Editing a nanobody against a response regulator receiver protein

The target was a response regulator receiver protein from Sphaerobacter: MQYSHAMKDVAMQFVLLDPNPDSAAEVRYVLSEAGHDVALATTIDEACRAAVLTSPDAVLVSTTATQIDVRLLRDKLQQLNYTGPILRIEPGME
The starting nanobody was: DVQLQASGGGSVQAGGSLRLSCVASQNISTSNARGWYRQVPGSQRERVALIISSLSFYAGSVEGRFTISRDNAKNSIYLQMNNLKPEDSAVYYCRADGDRAYWGQGTQVTVSS

Backbone model:
Amino acid sequence: MQYSHAMKDVAMQFVLLDPNPDSAAEVRYVLSEAGHDVALATTIDEACRAAVLTSPDAVLVSTTATQIDVRLLRDKLQQLNYTGPILRIEPGME
Amino acid sequence: DVQLQASGGGSVQAGGSLRLSCVASQNISTSNARGWYRQVPGSQRERVALIISSLSFYAGSVEGRFTISRDNAKNSIYLQMNNLKPEDSAVYYCRADGDRAYWGQGTQVTVSS
Repeated sequence: MQYSHAMKDVAMQFVLLDPNPDSAAEVRYVLSEAGHDVALATTIDEACRAAVLTSPDAVLVSTTATQIDVRLLRDKLQQLNYTGPILRIEPGME
Repeated sequence: DVQLQASGGGSVQAGGSLRLSCVASQNISTSNARGWYRQVPGSQRERVALIISSLSFYAGSVEGRFTISRDNAKNSIYLQMNNLKPEDSAVYYCRADGDRAYWGQGTQVTVSS
């Protein structure tokens, strides 16, 4: 149990915007196994709502989400006072 | 306490490449976030790339041009920077999360037209 205290100090909160449920589940699984929390979203509006609710350390956008307007996402998040990073995620290795 | 040493910066013409390295003084779990940030004088420090476990994350401005990687045996992370642009000029810092954030001293990257 003592090592879990150090793990809690490094835990991050993410919002993952990914319309594809299979890729979203894999990313959340990897990040959760590493001790991080992920809130899933499939649309810009869901991601914005999740960002207000969870105050994430980063908003992640799947590279396979080619229809997502990242400029619109950024603008809406800024209107909600989110000042953190918006990051594109590479798919996991095989 | 963890000490981070960043290196590999320099001057290069636009379109060129550089590889940054960051060596940690201790082993850092792959579950802890590690990454690269950059700062231009007068601006806030910007997250450029992050690696956690098997996942890599990039700012949109560098996607497809930069690649973060890790060598656990050497306690190191790297940033391969290709197709460099003048707007990539900055001091680059590596960061590791542990019981707190640890920062390297920075390495200057200068990209000329």
All the structures and binding effects described here were computed, not measured, and would need experiments to confirm them.

The first candidate carried two edits, serine 56 to methionine and aspartate 97 to valine, counting residues sequentially along the nanobody chain. Ser56 lay in the second binding loop, CDR2, where its backbone hydrogen-bonded with the backbone of the target's Glu90. Asp97, in the third loop, CDR3, only grazed the target's Met12. Together the edits were computed to be unfavorable, and the starting design remained the running best. The model gave no reliable placement for the new side chains, so the contacts could not say why, or which edit mattered more.

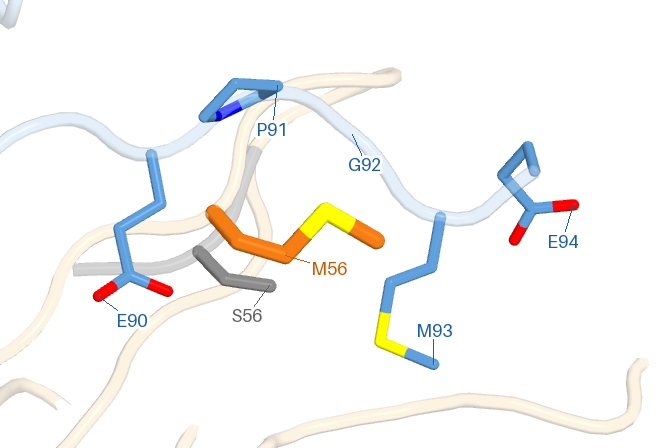
Close-up of serine 56 to methionine, with the old side chain in gray, the new one in orange and target residues, including Glu90 and Gly92, in blue. In every panel, a dashed line is a polar contact in that particular model; a bond that most other predictions lack is treated as absent in the text.

The next candidate changed leucine 55 to tyrosine. Leu55 sat in CDR2 and packed against the target's Val27, Val30 and Leu31, a greasy patch on a helix. The result was a predicted loss, and the edit was not kept. No trustworthy pose came with it. One possible reason is that tyrosine is larger than leucine and carries a polar hydroxyl, which this pocket may not have accommodated.

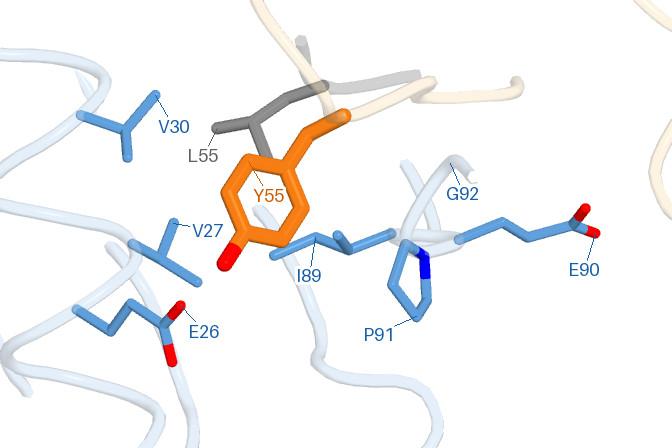
Close-up of leucine 55 to tyrosine beside target residues Val27, Val30 and Ile89.

Then came isoleucine 52 to threonine. Ile52, also in CDR2, packed against the target's Phe14, Leu31 and His36. This edit was computed to be strongly unfavorable, so the starting design stood. The new contacts could not be read with confidence, but the chemistry offers a likely reason: threonine is close to isoleucine in shape, yet it puts a polar hydroxyl where a purely greasy side chain had faced largely greasy neighbors.

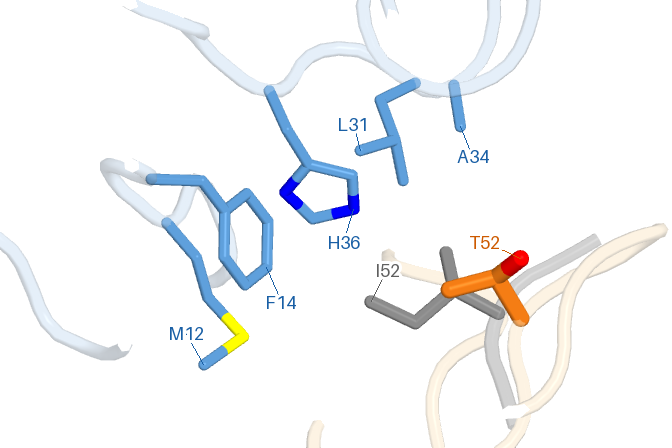
Close-up of isoleucine 52 to threonine, laid onto the earlier design's pose, near target residues Phe14, Leu31 and His36.

The fourth candidate changed serine 31 to arginine. Ser31 belonged to the first loop, CDR1, where it packed on the target's Ala34 and used its backbone to hydrogen-bond to His36. Here there was a large predicted gain, and the arginine design became the running best. The listed contacts were the same as before, so they do not explain the size of the gain. The target's Glu33 is next to Ala34 in sequence, so a general attraction between opposite charges may have helped, although no salt bridge was modelled.

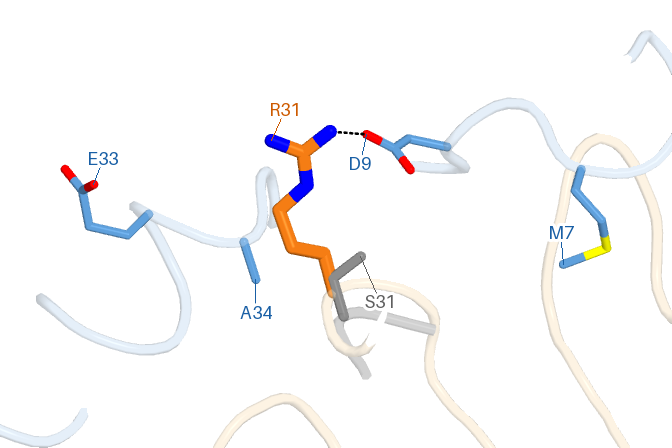
Close-up of serine 31 to arginine near target residues Asp9, Glu33 and Ala34.

With arginine 31 in place, leucine 55 to tyrosine was tried again. Leu55 still packed on the target's Val27, Val30 and Leu31. The edit was computed to be strongly unfavorable, and the running best was unchanged. This time the pose could be read: Tyr55 packed on Val27, Val30, Ile89 and Pro91, giving up Leu31. Nearby, the binder's Arg47 lost its packing on Pro85, and Leu50 moved from Leu87 to Met12. The larger ring may have cost more by disturbing its neighbors than it gained for itself.

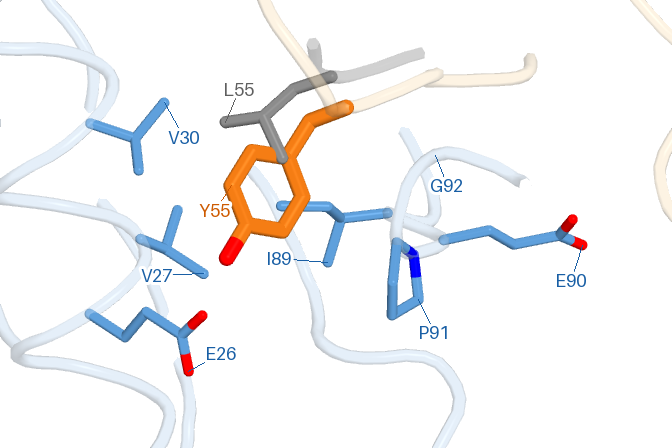
Close-up of leucine 55 to tyrosine, now alongside arginine 31, with target residues Val27, Val30, Ile89 and Pro91.

Another candidate changed phenylalanine 57 to leucine. Phe57, in CDR2, packed on the target's Leu60, Leu87, Arg88 and Ile89. A large predicted loss followed, and phenylalanine was retained. Leu57 still reached Leu60, Leu87 and Ile89 but no longer Arg88, and the binder's Leu55 let go of Val27. Leucine is greasy enough for this site, but it is smaller and has no aromatic ring, so it probably filled the space less well.

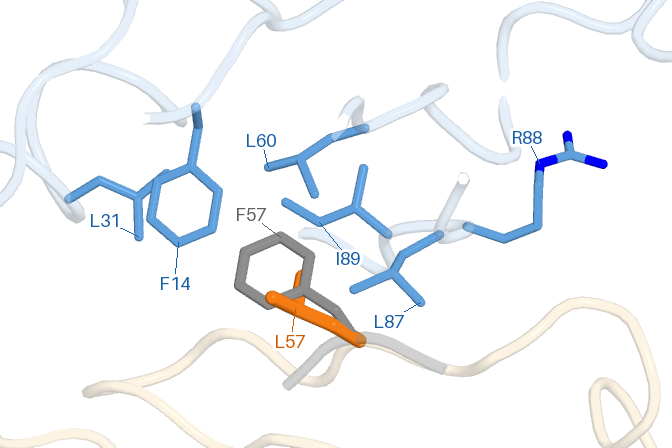
Close-up of phenylalanine 57 to leucine with target residues Leu60, Leu87, Arg88 and Ile89.

Leucine 50 to tyrosine came next. Leu50, at the start of CDR2, packed on the target's Phe14 and Leu87. The edit was computed to be strongly unfavorable and was dropped. Tyr50 kept only a slight touch on Met12. A bulkier side chain with a polar hydroxyl appears to have been a poor substitute for a compact, greasy one here.

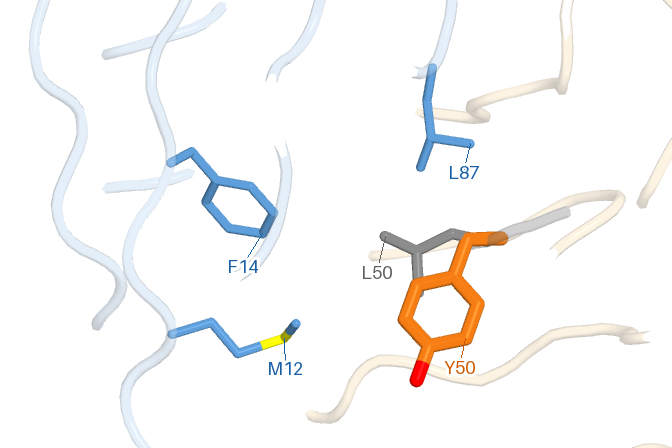
Close-up of leucine 50 to tyrosine near target residues Met12, Phe14 and Leu87.

The following candidate paired leucine 55 to methionine with phenylalanine 57 to tyrosine. In the running best, Leu55 packed on the target's Val27, Val30 and Leu31, while Phe57 covered Leu60, Leu87, Arg88 and Ile89. The pair brought a large predicted loss, and neither edit was kept. No dependable contacts were modelled, and the two effects cannot be separated. Tyrosine's added hydroxyl, placed among greasy residues, is one plausible contributor.

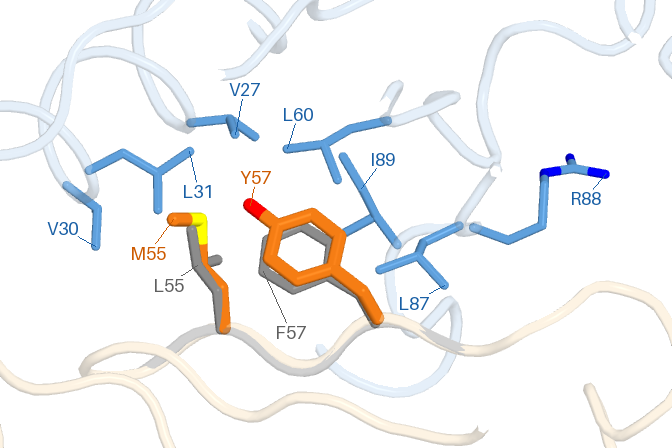
Close-up of phenylalanine 57 to tyrosine and leucine 55 to methionine, laid onto the earlier design's pose, near target residues Val30, Leu60 and Leu87.

Two edits were then made in separate loops: serine 56 to alanine in CDR2 and glycine 98 to arginine in CDR3. Ser56 made its backbone hydrogen bond with the target's Glu90, and Gly98 lightly touched Met7, Lys8, Asp9 and Val10. The combination was computed to be favorable and became the running best. Ala56 kept the backbone bond, as expected of a bond that does not use the side chain. Arg98 formed a backbone-to-backbone hydrogen bond with Val10, the binder's Asn32 gained a hydrogen bond to Asp9, and Asp97 now packed on Val10. These new contacts may account for the gain, but the two edits were not tested apart.

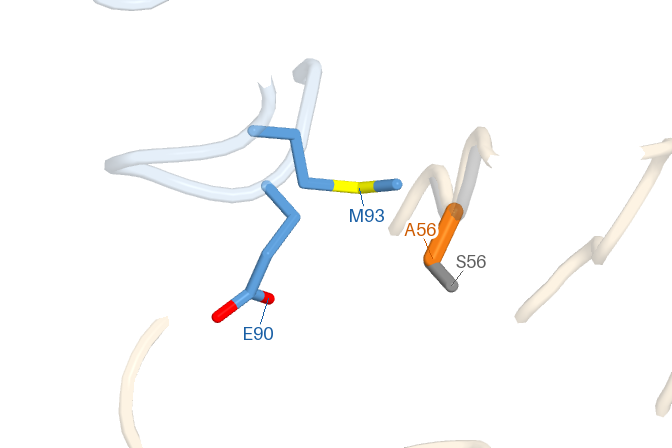
Close-up of serine 56 to alanine near target residues Glu90 and Met93.

Aspartate 99 to glutamate was a smaller change in CDR3. Asp99 only brushed the target's Asp9 and Val10. The edit was computed to be neither favorable nor unfavorable, and the running best stayed as it was. Glu99 made similarly light contact with Lys8, Asp9 and Val10. Both residues are acidic and differ only in length, which fits the lack of change at a position that hardly engaged the target.

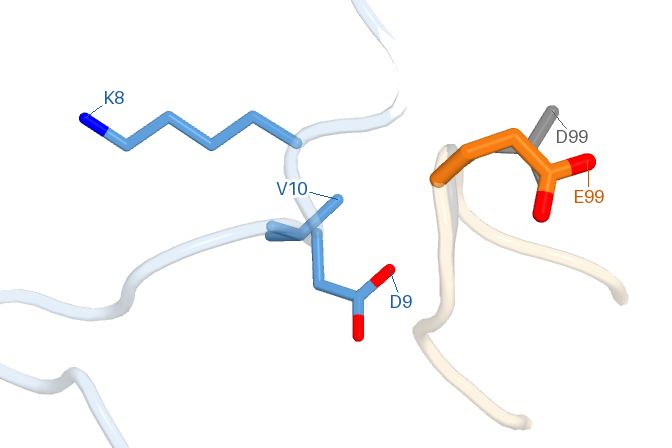
Close-up of aspartate 99 to glutamate near target residues Lys8, Asp9 and Val10.

Tyrosine returned at position 55, this time together with alanine 59 to isoleucine. In the running best, Leu55 packed on the target's Val30 and Leu31, while Ala59, further along CDR2, lightly touched Ile86 and Leu87. The pair gave a predicted gain and was carried forward. Tyr55 packed on Val27, Val30 and Ile89, Ile59 packed on Leu87, and the side chain of the binder's Arg47 hydrogen-bonded to the backbone of Asp57. Isoleucine's larger greasy surface may have helped. Because tyrosine 55 alone had done poorly in two earlier backgrounds, its value seems to depend on its surroundings, but which change made the difference was not tested.

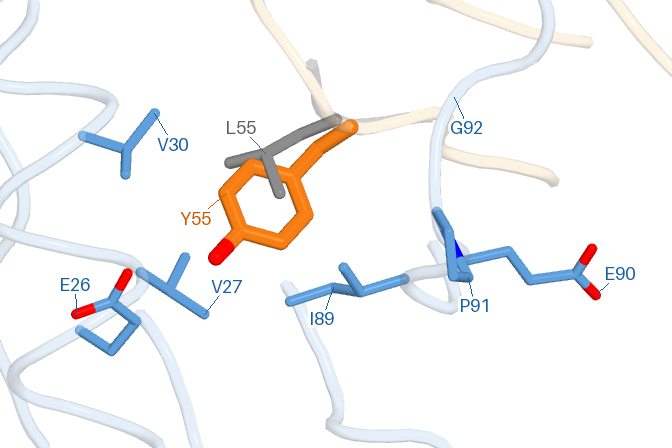
Close-up of leucine 55 to tyrosine, made with alanine 59 to isoleucine, near target residues Val27, Val30 and Ile89.

The next candidate combined leucine 50 to proline with tyrosine 55 to lysine. Leu50 now packed on the target's Met12, and Tyr55 on Val27, Val30 and Ile89. The edits were together computed to be strongly unfavorable, leaving the running best in place. The nanobody settled in a different pose, with Pro50 against Tyr3 and Val30 and Lys55 without any lasting contact. A charged lysine is a poor match for a greasy patch, though the proline may have contributed just as much.

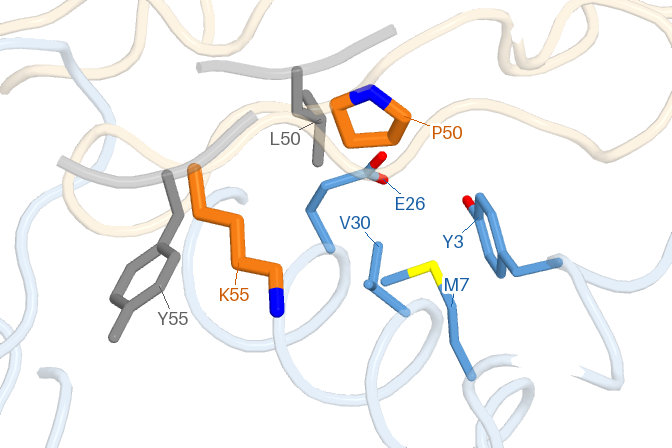
Close-up of tyrosine 55 to lysine and leucine 50 to proline, with the old binder laid onto the new pose, near target residues Tyr3 and Val30.

Arginine 31 to asparagine was then joined with serine 54 to histidine. Arg31 packed on the target's Ala34 and hydrogen-bonded to His36 through its backbone. Ser54, in CDR2, shared a backbone-to-backbone hydrogen bond with Gly92. The result was a predicted loss, and both original residues were kept. Asn31 preserved the contacts of Arg31, while His54 packed on Val30 and its bond with Gly92 was no longer seen. Losing that bond, losing arginine's positive charge, or both could lie behind the result.

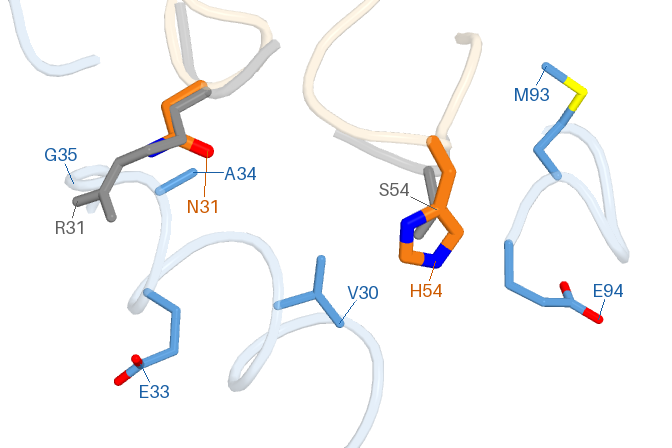
Close-up of arginine 31 to asparagine and serine 54 to histidine near target residues Val30, Glu33 and Ala34.

Tyrosine 58 to glutamine was tested alone. Tyr58, in CDR2, made a backbone-to-backbone hydrogen bond with the target's Arg88 and packed on Glu90. The edit was computed to be unfavorable, so tyrosine remained. Gln58 kept both contacts and even added a hydrogen bond to Glu90. Elsewhere, Leu50 gained packing on Leu87, but Phe57 lost Leu31, and the binder's Ser69 and Arg70 lost their contacts with Met93. The extra bond apparently did not make up for those losses and for the missing aromatic ring.

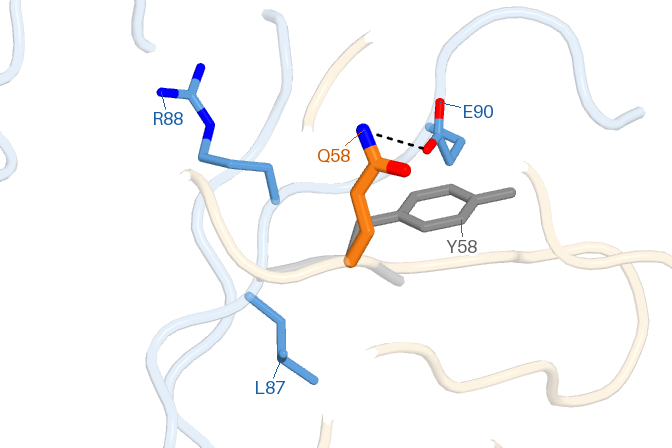
Close-up of tyrosine 58 to glutamine near target residues Leu87, Arg88 and Glu90.

Two tyrosines were then introduced together, asparagine 32 to tyrosine in CDR1 and serine 54 to tyrosine in CDR2. Asn32 hydrogen-bonded to the target's Asp9, and Ser54 held its backbone bond with Gly92. This was a large predicted loss, and the running best did not change. Both bonds survived, with added packing on Asp9 and Val30. However, the binder's Ala33 lost Met12, and Arg47 lost both its packing on Pro85 and its bond to Asp57. The added bulk may have shifted the surrounding contacts, but the share due to each tyrosine is unknown.

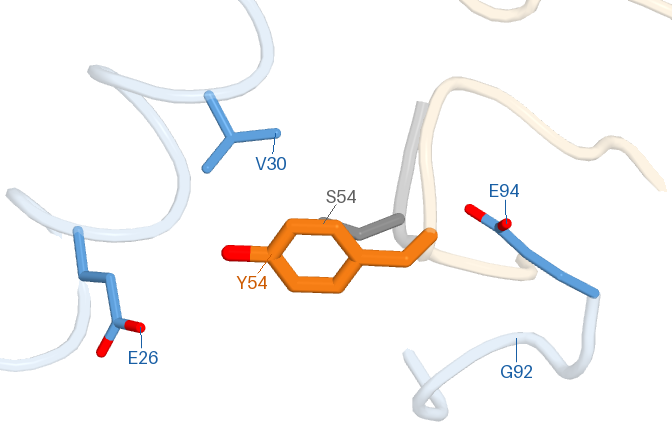
Close-up of serine 54 to tyrosine near target residues Val30 and Gly92.

Aspartate 97 to serine followed, as a single edit. Asp97, in CDR3, packed on the target's Val10. Replacing it was computed to be strongly unfavorable, and aspartate was retained. Ser97 only skimmed Val10. Serine is smaller and uncharged, and the weaker packing agrees with the direction of the result, though it hardly seems enough to explain its size.

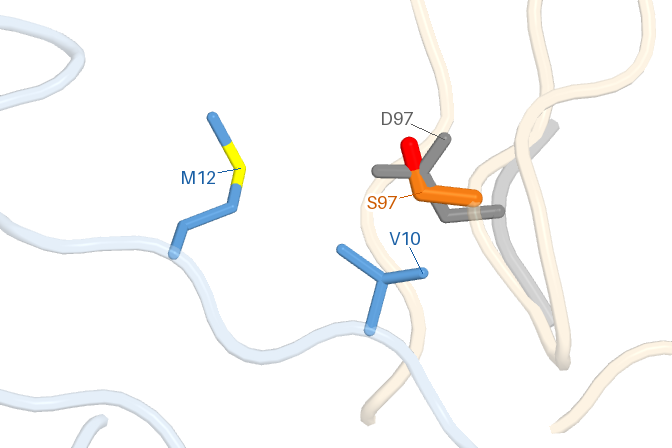
Close-up of aspartate 97 to serine near target residues Val10 and Met12.

The next pair was alanine 33 to valine in CDR1 and phenylalanine 57 to tryptophan in CDR2. Ala33 packed on the target's Met12, and Phe57 on Leu31, Leu60, Leu87 and Ile89. The pair brought a large predicted loss and was set aside. The model offered no reliable view of either new side chain. Both are larger than the ones they replaced, so crowding is a reasonable guess, but neither can be blamed on its own.

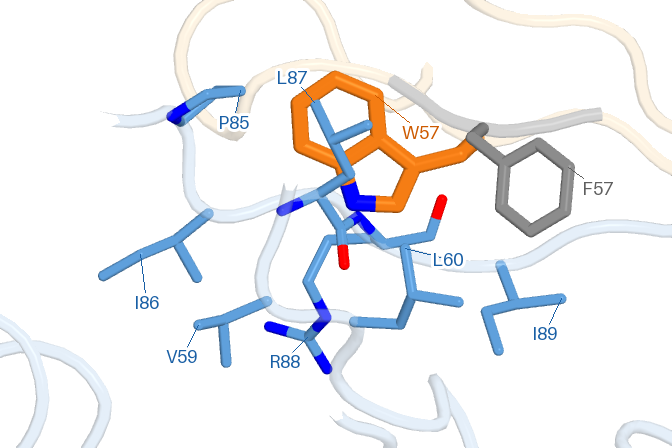
Close-up of phenylalanine 57 to tryptophan, laid onto the earlier design's pose, near target residues Leu60, Leu87 and Ile89.

Position 56 was then edited alone, from alanine to leucine. Ala56 had only its backbone hydrogen bond with the target's Glu90. The edit was computed to be favorable, and leucine 56 entered the running best. Leu56 kept that bond and also packed on Gly92. Tyr55 gained packing on Glu90 and Pro91, and Phe57 on Phe14, while Ser69 and Arg70 lost their contacts with Met93. The larger greasy side chain probably helped by covering more of the target's surface.

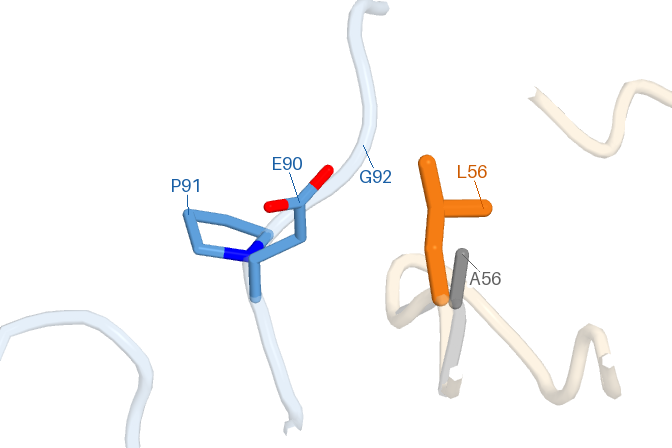
Close-up of alanine 56 to leucine near target residues Glu90, Pro91 and Gly92.

Serine 53 to threonine was another single edit in CDR2. Ser53 lightly touched the target's Val30 and Ala34. The computed effect was no meaningful change, so serine stayed. Thr53 packed on Val30, but Tyr55 lost its packing on Glu90. A small gain and a small loss may simply have balanced out.

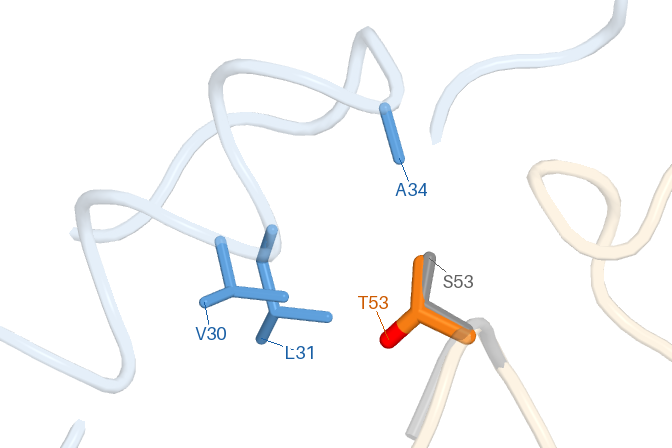
Close-up of serine 53 to threonine near target residues Val30, Leu31 and Ala34.

The overall best was therefore the design with leucine 56. It differed from the start by arginine 31, tyrosine 55, leucine 56, isoleucine 59 and arginine 98, and was predicted to be far better than the starting nanobody. Its sequence was: DVQLQASGGGSVQAGGSLRLSCVASQNISTRNARGWYRQVPGSQRERVALIISSYLFYIGSVEGRFTISRDNAKNSIYLQMNNLKPEDSAVYYCRADRDRAYWGQGTQVTVSS

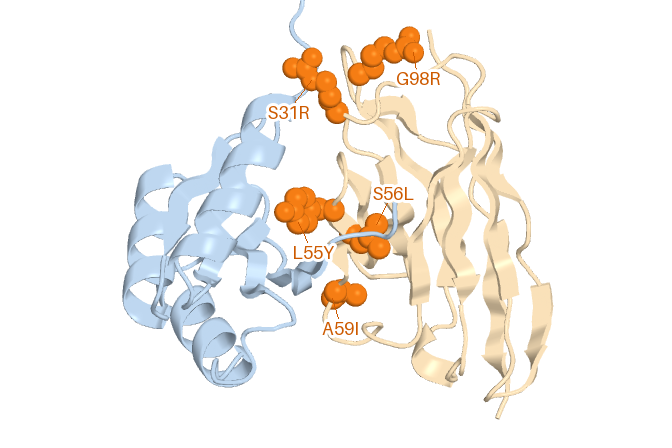
The whole final complex, with the target in pale blue, the nanobody in pale orange and the side chains that differ from the start as orange spheres.

Taken together, the predictions favored a binder whose CDR2 laid a mostly greasy surface against this target. Position 57 carried much of that contact, reaching Phe14, Leu31, Leu60, Leu87 and Ile89, and it favored phenylalanine. Leucine alone did much worse, and tyrosine and tryptophan failed only in pairs, so the case against those two is less certain. Position 52 favored isoleucine over threonine, and position 50 favored leucine over tyrosine. Proline at 50 also did badly, but only alongside another edit.

Position 55 depended on context. Tyrosine was unfavorable alone in two earlier backgrounds, then favorable when it arrived with isoleucine 59. Lysine there was part of a pair that lost heavily. At position 56, leucine improved on alanine while keeping the backbone bond with Glu90. Methionine had appeared there only in a losing pair, so it was never judged on its own. At position 58, tyrosine was favored over glutamine, even though glutamine added a hydrogen bond.

At the edges, arginine 31 gave a large gain that its contacts did not explain, and aspartate 97 was worth keeping. Arginine 98 came in with a helpful pair, so its own share is unknown. Positions 53 and 99 tolerated the close substitutions tried. The predictions advise against putting polar groups into the greasy center, trimming phenylalanine 57, or adding bulk near settled contacts without checking how the neighbors respond. They also suggest that a new hydrogen bond is not enough by itself, and that an edit that fails in one background can be worth retrying in another.